User: Which surface of the Por secretion system C-terminal sorting domain-containing protein from Chitinophaga sp. CF118 does this antibody Fv cover?

Target: MYRFDGSTGLSGAAKVVVSPNPASSTLVVSTAPTSGAAKKQAASDGWDIREVRLSDKMGNLLRKQLFPAGTSRATINVEGLKPDVYILQTGNGKTFDTQQVIIAR

Starting Fv: VH: EVKLEESGGGLVQPGRSMKLSCVASGFKVSEYRANWVRQSPEKGLEWIAQILTEETNYETYYSDSVKGRFTISRDDSKSSVYLQMKNLRSEDMGIYYCTWTGSDFDNWGQGTSVTVSS VL: DVVMTQTPLSLPVSLGDQASISCRSSQSLVLLNGFIILHWYLQKPGQSPKLLIHRISNRFSGVPDRFSGSGSGTDFTLKISRVEAEDLGVYFCSQVVQNIRTFGGGTKLELK

Folding the sequences together gives this model.
């Protein structure tokens, strides 16, 4: 079972950047640089995208996608989902970064 | 109007098999995940299994208590979800509900009773 | 596995009383999941369970405002400000972690 990193969350510093938010058809999840550090430095800090989950606000899993080791940018299709608030979890194989995302059209 | 009707329960001997069905209407069934939840006096409510939609390749999830013995499946053309139960034990006894859930949607059937008795 | 423990098991009340039902998780839900998915259900006699509160404090459609939920971490509470006859039944808390669901053992709200 993954464990949530207590330094990230809905109101904390995120390990990934999600755009656009609100989204209409796709979400792009990318690893966040910490202080404008080079892309090589961000990748070497050990946070890569292995898994993305999207759930509704009730906790029902709606999308799940696995990614190869070293992934720094992931695209998730959100077509067909009703406009609402959703929960995006991005996992590195050890912990999840969790954010709220909005779908609007 | 949402309607959920479970069937297939009844009396079964330990070690035998039983298949439950749930027919849904009044909403677009293919857009929602389905679950089986059972209720017994000893254990209360217990989530059993979940099946996702076609978009997630009908991925399935099971509680540890039934993993390897129970199989959830669905047929969207018949608006139905099923639970195949093999090697039934006395602790599987209870009322089995099908449930269909989403962000603004939470509907449970009336349940079908499963009695496991020799 | 996350174990959800409800107290009390039985809560005798008079109509008009305030009622408070507790649910505790064996592990911090925010630490396991990054977001707390904690729901409350009411099962009235002879009926299947119905959702009352989702995500700790959000009332589901049609649920009266006398129902409120609160909590964080491991400790969660459902309150009913003035119990009415239609509120009698068994209350269950429920959680979801990594798409695995568990329920509390239930609290029976009943007349004295």
């Amino acid at each position: 079972m993954y464990r949530f990193d207590g330094s990230t969350g809905l109101s904390g510093a995120a390990k990934v950047v999600v755009s656009p938010n609100p989204a209409s058809s796709t979400l792009v999840v990318s690893t966040a640089p910490t202080s404008g550090a080079a892309k090589k430095q961000a990748a070497s800090d050990g946070w890569d995208i292995r898994e993305v989950r999207l759930s509704d606000k009730m906790g029902n899993l709606l999308r799940k996608q696995l990614f190869p080791a070293g992934t720094s940018r992931a695209t998730i299709n959100v077509e067909g989902l009703k406009p609402d608030v959703y929960i995006l979890q991005t996992g590195n194989g050890k912990t999840f970064d969790t954010q709220q995302v909005i779908i609007a059209r | 109007e949402v309607k959920l009707e479970e069937s297939g329960g009844g009396l079964v001997q330990p070690g035998r098999s039983m298949k439950l069905s749930c027919v849904a209407s009044g909403f677009k069934v293919s857009e929602y995940r389905a679950n089986w939840v059972r209720q017994s006096p000893e254990k209360g409510l217990e989530w059993i299994a979940q099946i996702l939609t076609e978009e997630t390749n009908y991925e399935t999830y099971y509680s540890d208590s039934v993993k390897g013995r129970f199989t959830i499946s669905r047929d969207d053309s018949k608006s139905s979800v099923y639970l195949q139960m093999k090697n039934l034990r006395s602790e599987d006894m209870g009322i089995y509900y099908c449930t269909w859930t989403g962000s603004d949607f939470d509907n449970w059937g009336q349940g079908t009773s499963v009695t496991v008795s020799s | 596995d996350v174990v959800m423990t409800q107290t009390p098991l039985s809560l005798p009340v008079s109509l008009g009383d305030q009622a408070s039902i507790s649910c505790r998780s064996s592990q911090s839900l925010v630490l396991l999941n990054g977001f707390i998915i904690l729901h409350w259900y009411l099962q009235k006699p002879g009926q299947s369970p119905k959702l009352l509160i989702h995500r700790i404090s959000n009332r589901f459609s049609g649920v009266p405002d006398r129902f409120s939920g609160s909590g964080s971490g491991t400790d969660f509470t459902l309150k009913i400000s003035r119990v009415e006859a239609e509120d009698l039944g068994v209350y269950f808390c429920s959680q979801v972690v990594q798409n695995i669901r568990t329920f509390g053992g239930g609290t029976k709200l009943e007349l004295k």

Reply: It covers the loop from Asp56 to Leu61 and the neighboring strands. Light-chain residues surround Met58, both chains meet Asn60 and Leu61, and heavy Glu55 and heavy Glu59 form salt bridges with Arg63 and Lys64. Numbering is sequential along each chain, and residues not marked heavy or light are the target's. Every structure and binding effect here comes from computation, not experiment.

User: Taking that Fv as the reference, what do heavy T56E and light R101E do?

Reply: Predicted binding is far weaker, and the candidate has no reliable placement. In the reference, heavy Thr56 only grazes Leu62 and Arg63, while light Arg101 in CDR-L3 hydrogen-bonds to Asn60. Reversing that arginine's charge may be the cause, but neither substitution is tested alone.

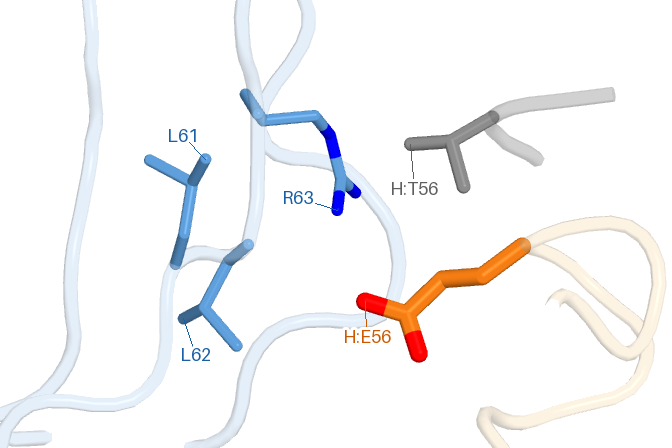
Heavy T56E near Leu61, Leu62 and Arg63, with the old side chain gray, the new one orange and target residues blue. In every panel, a dashed line is a polar contact in that particular model; some don't hold up in repeat predictions, and the text doesn't count them.

User: What about light L32I with light Q98D?

Reply: Computed binding goes up greatly, making this the reference. In CDR-L1, light Leu32 hardly reaches Tyr2, whereas isoleucine lies against the strand at Thr98, Gln99 and Gln100. Light Gln98 contacts Met1 and Tyr2, but aspartate leaves them and just brushes Arg53 and Gln89. Heavy Asp104 also gains a salt bridge with Lys82. A strand may offer steadier support than the chain's end, though the substitutions share the credit.

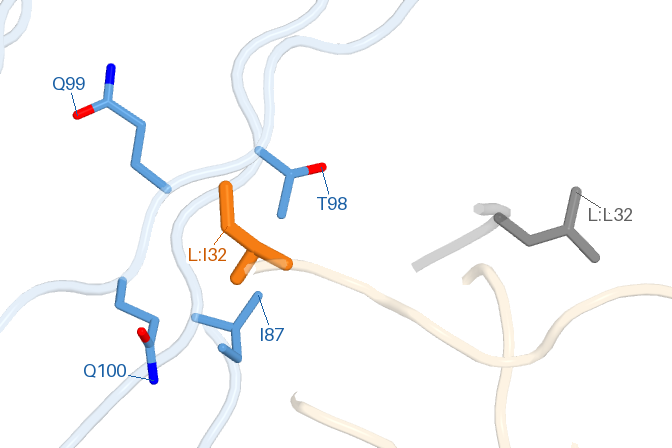
Light L32I near Ile87, Thr98, Gln99 and Gln100, with the old binder laid onto the new pose.

User: And light N33K?

Reply: This candidate is predicted to bind more tightly and becomes the reference. Light Asn33 hydrogen-bonds to Gln100, while lysine only skims Asp5, and light Val96 loses contact with Gly59. An attraction to the aspartate could help, but the contacts do not explain the gain.

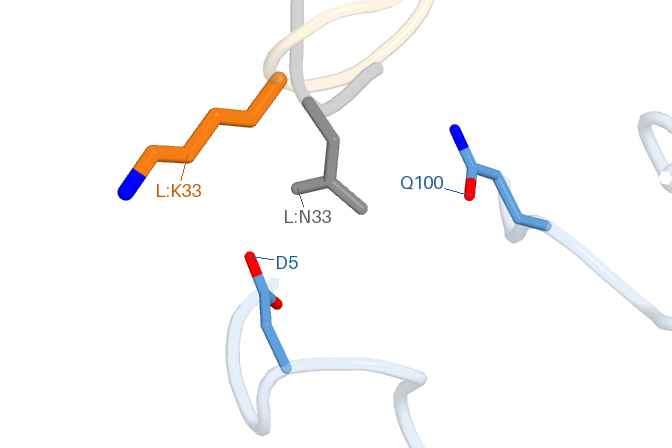
Light N33K with Asp5 and Gln100.

User: How do light I37Y and light R55Q fare?

Reply: Predicted binding is about the same, so the reference stays. Tyrosine keeps light Ile37's contacts with Met58 and Gly59, reaches Lys57 and hydrogen-bonds to the Asp56 backbone. Glutamine removes light Arg55's positive charge from beside Lys57 and bonds to that residue's backbone. New hydrogen bonds may only repay the cost of displacing water.

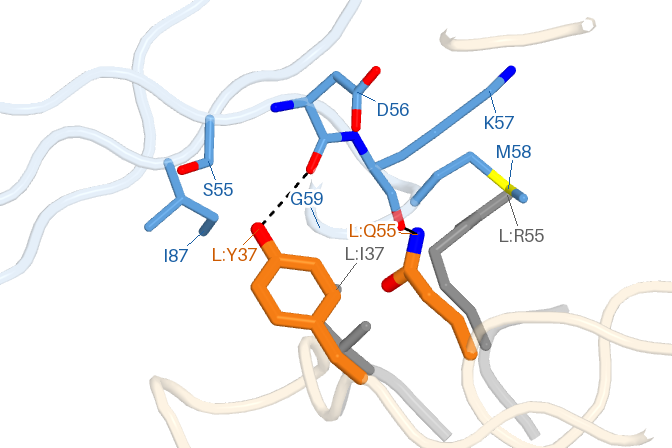
Light I37Y and light R55Q with Ser55, Asp56, Lys57, Met58, Gly59 and Ile87.

User: What happens with heavy S103W and light I32H?

Reply: Computed binding goes down sharply, and both are dropped. In CDR-H3, heavy Ser103 rests against Asp56 and bonds to it through its own backbone. Tryptophan meets Lys82 and Asp84 instead, and heavy Asp104 loses its salt bridge with Lys82. Histidine keeps light Ile32's strand contacts and adds hydrogen bonds to Gln100. The bulky tryptophan may dislodge CDR-H3, although histidine could also contribute.

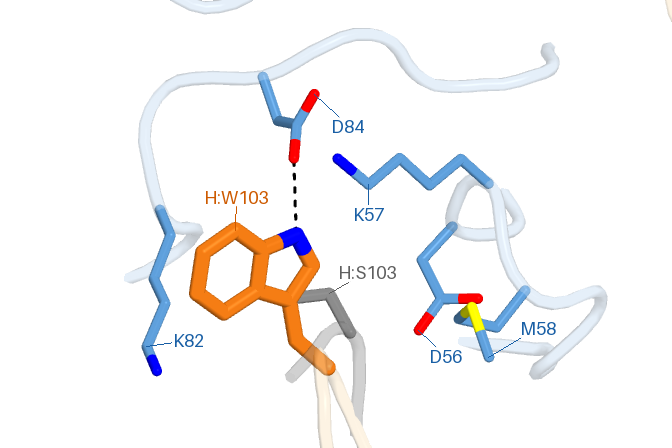
Heavy S103W with Asp56, Lys57, Met58, Lys82 and Asp84.

User: Next, heavy L52F with heavy T56M?

Reply: The pair is predicted to bind much more weakly and is discarded. Phenylalanine touches Leu61 as heavy Leu52 does, and methionine extends threonine's faint contact across Leu62, Arg63 and Lys64. However, heavy Gly102 loses its backbone hydrogen bond to Asn60. Extra bulk in CDR-H2 may shift the binder off the central loop.

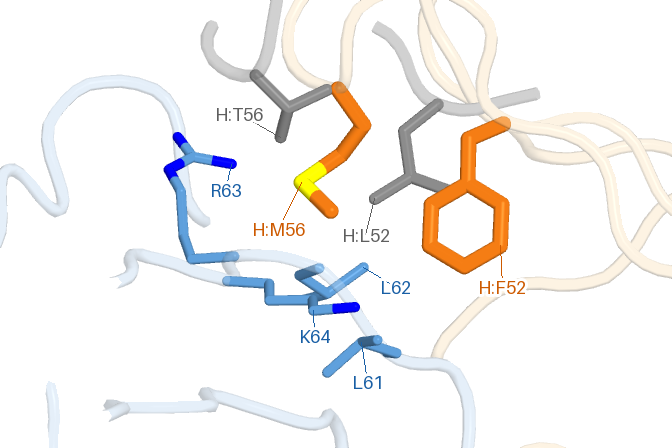
Heavy T56M and heavy L52F with Leu61, Leu62, Arg63 and Lys64.

User: What does heavy E55D do?

Reply: Computed binding holds roughly level, so glutamate stays. In the reference it lies against Arg63. The shorter aspartate forms a salt bridge there, and heavy Tyr32 gains a hydrogen bond to Lys82. The flexible arginine can probably accommodate either acid.

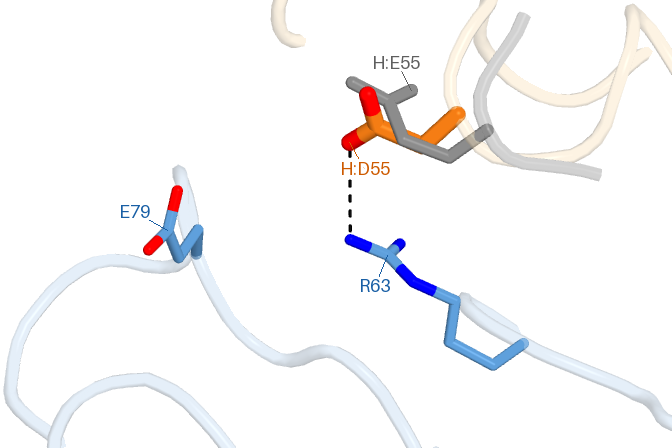
Heavy E55D with Arg63 and Glu79.

User: And heavy L52N with heavy G102A?

Reply: Predicted binding is much weaker, with no dependable model of the complex, so neither is kept. Asparagine puts a polar group where heavy Leu52 makes hydrophobic contact with Leu61. Alanine adds a methyl group where heavy Gly102 brings its backbone to Asn60. Either could be responsible.

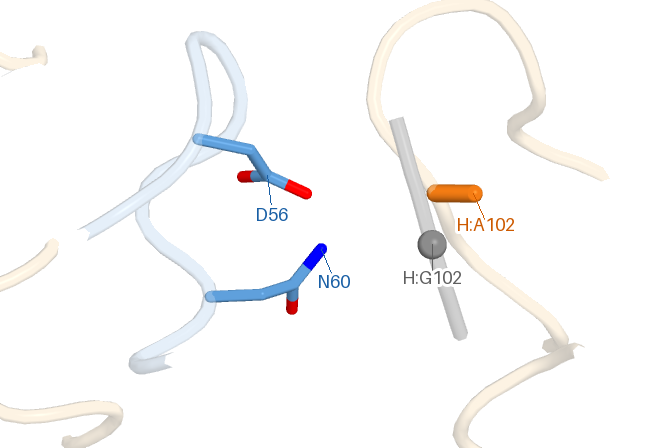
Heavy G102A with Asp56 and Asn60.

User: How about heavy G102L with light R55F?

Reply: Computed binding drops steeply, the placement is uncertain, and the reference stands. Phenylalanine would remove light Arg55's like charge from beside Lys57, while leucine would add bulk at heavy Gly102's bond to Asn60. Both candidates replacing this glycine fare badly, suggesting little room there, though each carries another substitution.

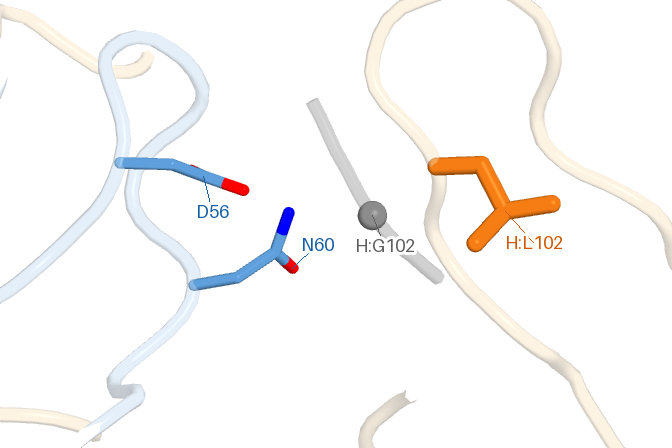
Heavy G102L near Asp56 and Asn60, with the variant laid onto the earlier design's pose.

User: What comes of light L31W?

Reply: Predicted binding hardly moves, and leucine stays. Light Leu31 only brushes Thr98, whereas tryptophan spreads over Phe4, Ser55, Gly59, Ile87 and Gln89. Light Ile32 loses contact with Gln100, which may offset the wider coverage.

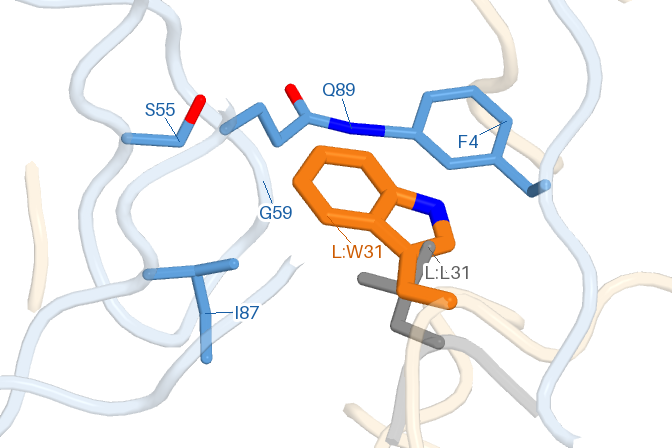
Light L31W with Phe4, Ser55, Gly59, Ile87 and Gln89.

User: What about heavy R33N and light V97R?

Reply: Predicted binding is stronger, and this candidate becomes the reference. In CDR-H1, asparagine keeps heavy Arg33's hydrogen bond to the Leu61 backbone but no longer leans on Asn60. Neither valine nor arginine at light 97 contacts the target consistently, though neighboring light Val96 regains Gly59. A compact, neutral side chain at heavy 33 may suit this lysine- and arginine-rich surface, but its effect is not isolated.

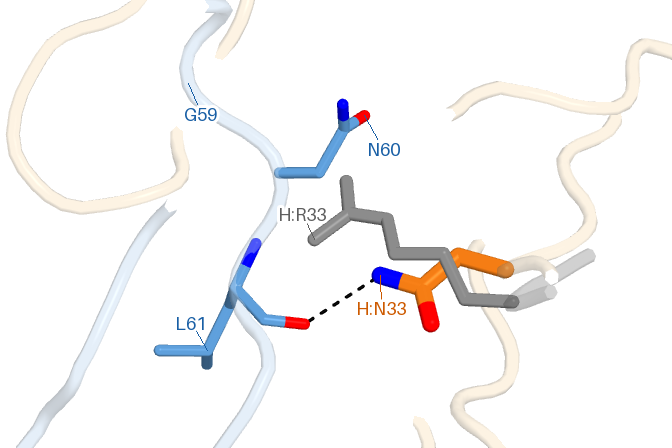
Heavy R33N with Gly59, Asn60 and Leu61.

User: And light I37L?

Reply: Computed binding is essentially unchanged, so isoleucine remains. Both isomers cover Met58 and Gly59, suggesting that branching matters little here. Light Val96 loses its contact with Gly59.

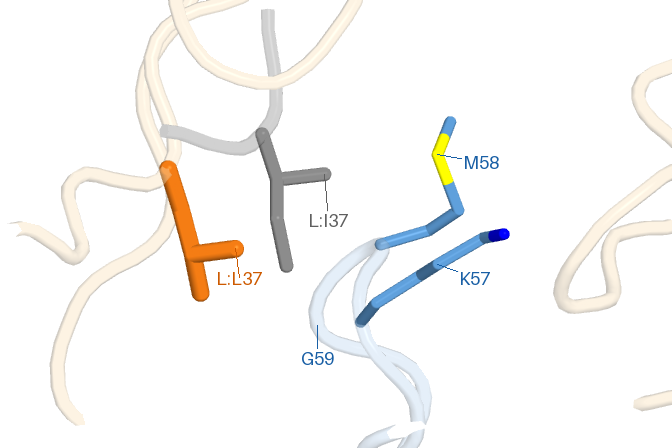
Light I37L with Lys57, Met58 and Gly59.

User: How do heavy D104E and light N99Q compare?

Reply: They are predicted to bind about as tightly as the reference, which stays. Heavy Asp104 now only grazes Lys57, and glutamate comes near the like-charged Asp84. Glutamine rests on Leu61 just as light Asn99 does.

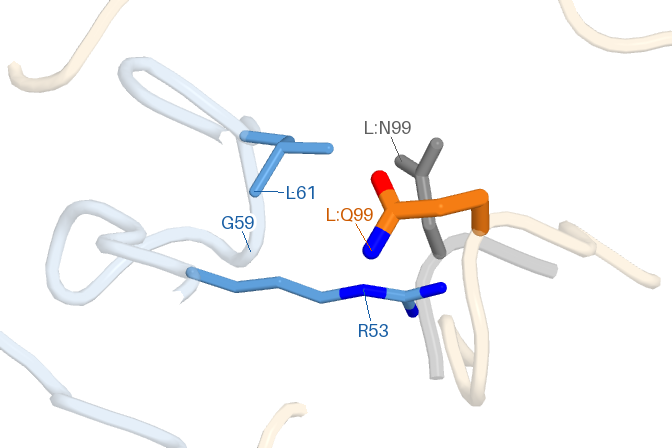
Light N99Q with Arg53, Gly59 and Leu61.

User: And light N99Q alone?

Reply: Predicted binding is again level, and asparagine is retained. Either amide contacts Leu61, so the extra length appears to add nothing. As in the pair, light Val96 slips off Gly59.

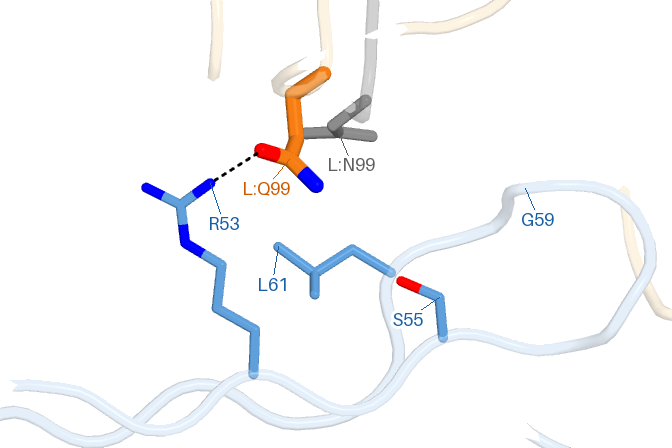
Light N99Q with Arg53, Ser55, Gly59 and Leu61.

User: What if heavy E55S accompanies light N99Q?

Reply: Computed binding stays similar, and neither is adopted. Serine trades heavy Glu55's salt bridge in this reference for hydrogen bonds to Arg63 and the Leu62 backbone, while glutamine still meets Leu61. Since light N99Q alone changes little, the negative charge at heavy 55 seems replaceable.

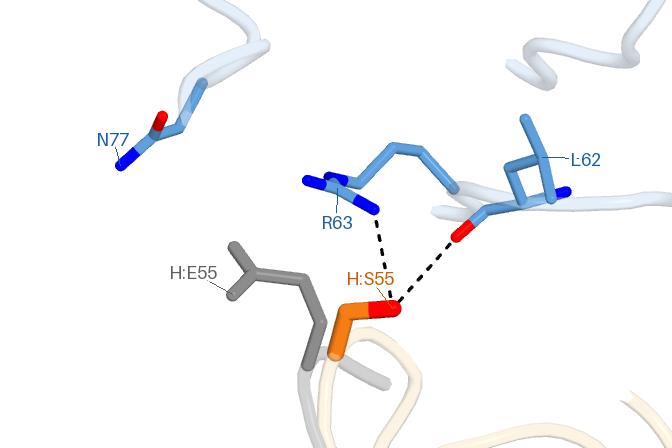
Heavy E55S with Leu62, Arg63 and Asn77.

User: What about heavy D104E by itself?

Reply: There is no clear change in predicted binding, so aspartate stays. Glutamate again exchanges a faint contact with Lys57 for a position near Asp84, where any repulsion appears mild.

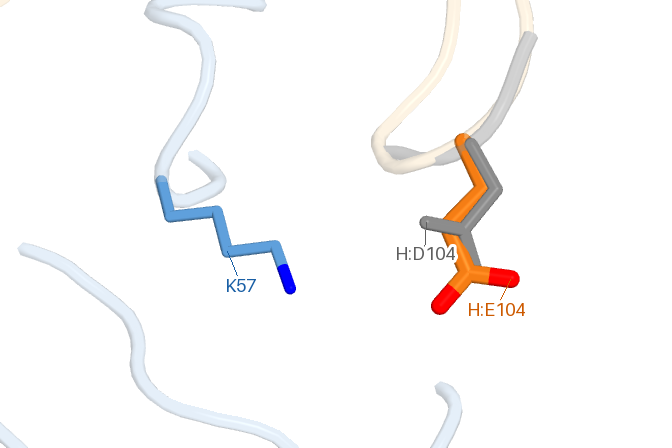
Heavy D104E with Lys57.

User: And heavy L52I with light L31I?

Reply: Predicted binding is comparable, leaving the reference in place. Each isoleucine behaves like the leucine it replaces, with heavy 52 against Leu61 and light 31 just reaching Thr98. Light Ile37 loses Gly59 and light Asn99 loses Leu61, at little apparent cost.

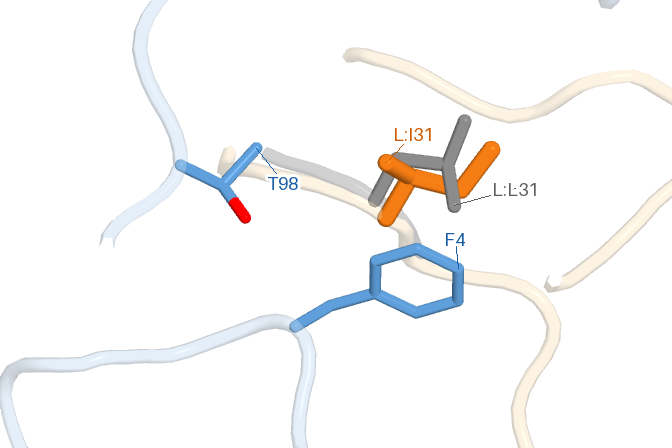
Light L31I with Phe4 and Thr98.

User: Which design is best overall?

Reply: The one carrying heavy R33N and light L32I, N33K, V97R and Q98D. It is predicted to bind far more tightly than the starting Fv, with moderate confidence in the modelled interface.

Final Fv: VH: EVKLEESGGGLVQPGRSMKLSCVASGFKVSEYNANWVRQSPEKGLEWIAQILTEETNYETYYSDSVKGRFTISRDDSKSSVYLQMKNLRSEDMGIYYCTWTGSDFDNWGQGTSVTVSS VL: DVVMTQTPLSLPVSLGDQASISCRSSQSLVLIKGFIILHWYLQKPGQSPKLLIHRISNRFSGVPDRFSGSGSGTDFTLKISRVEAEDLGVYFCSQVRDNIRTFGGGTKLELK

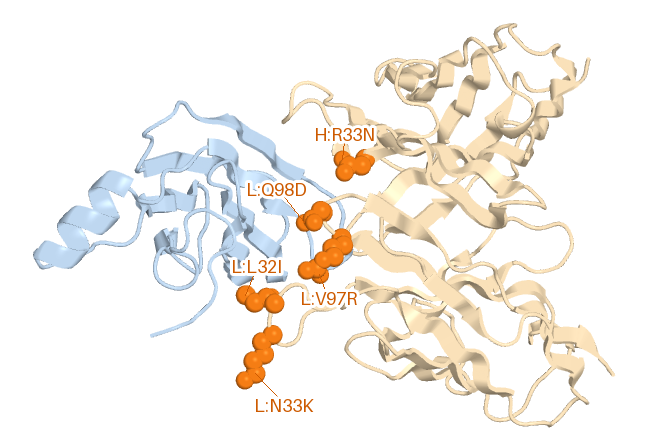
The final complex, with the target pale blue, the binder pale orange and side chains that differ from the start as orange spheres.

User: What does this target want from a binder?

Reply: The predictions favor a close fit around the loop from Asp56 to Leu61. Small residues, heavy Gly102 and heavy Ser103, let the backbone bond to Asn60 and Asp56, while heavy Asn33, light His39 and light Arg101 bond to the loop's own backbone. Leucine or isoleucine suits heavy 52 against Leu61 and light 37 against Met58. At the edges, heavy Glu59 pairs with Lys64, and an acid or serine at heavy 55 serves Arg63.

The predicted gains come with light Lys33, with light Ile32 and light Asp98 together, and with heavy Asn33 and light Arg97 together. Judging only from paired substitutions, avoid bulk at heavy 102 and 103, an aromatic or polar residue at heavy 52, and an acid at light 101. Extra contacts alone do not reliably strengthen predicted binding.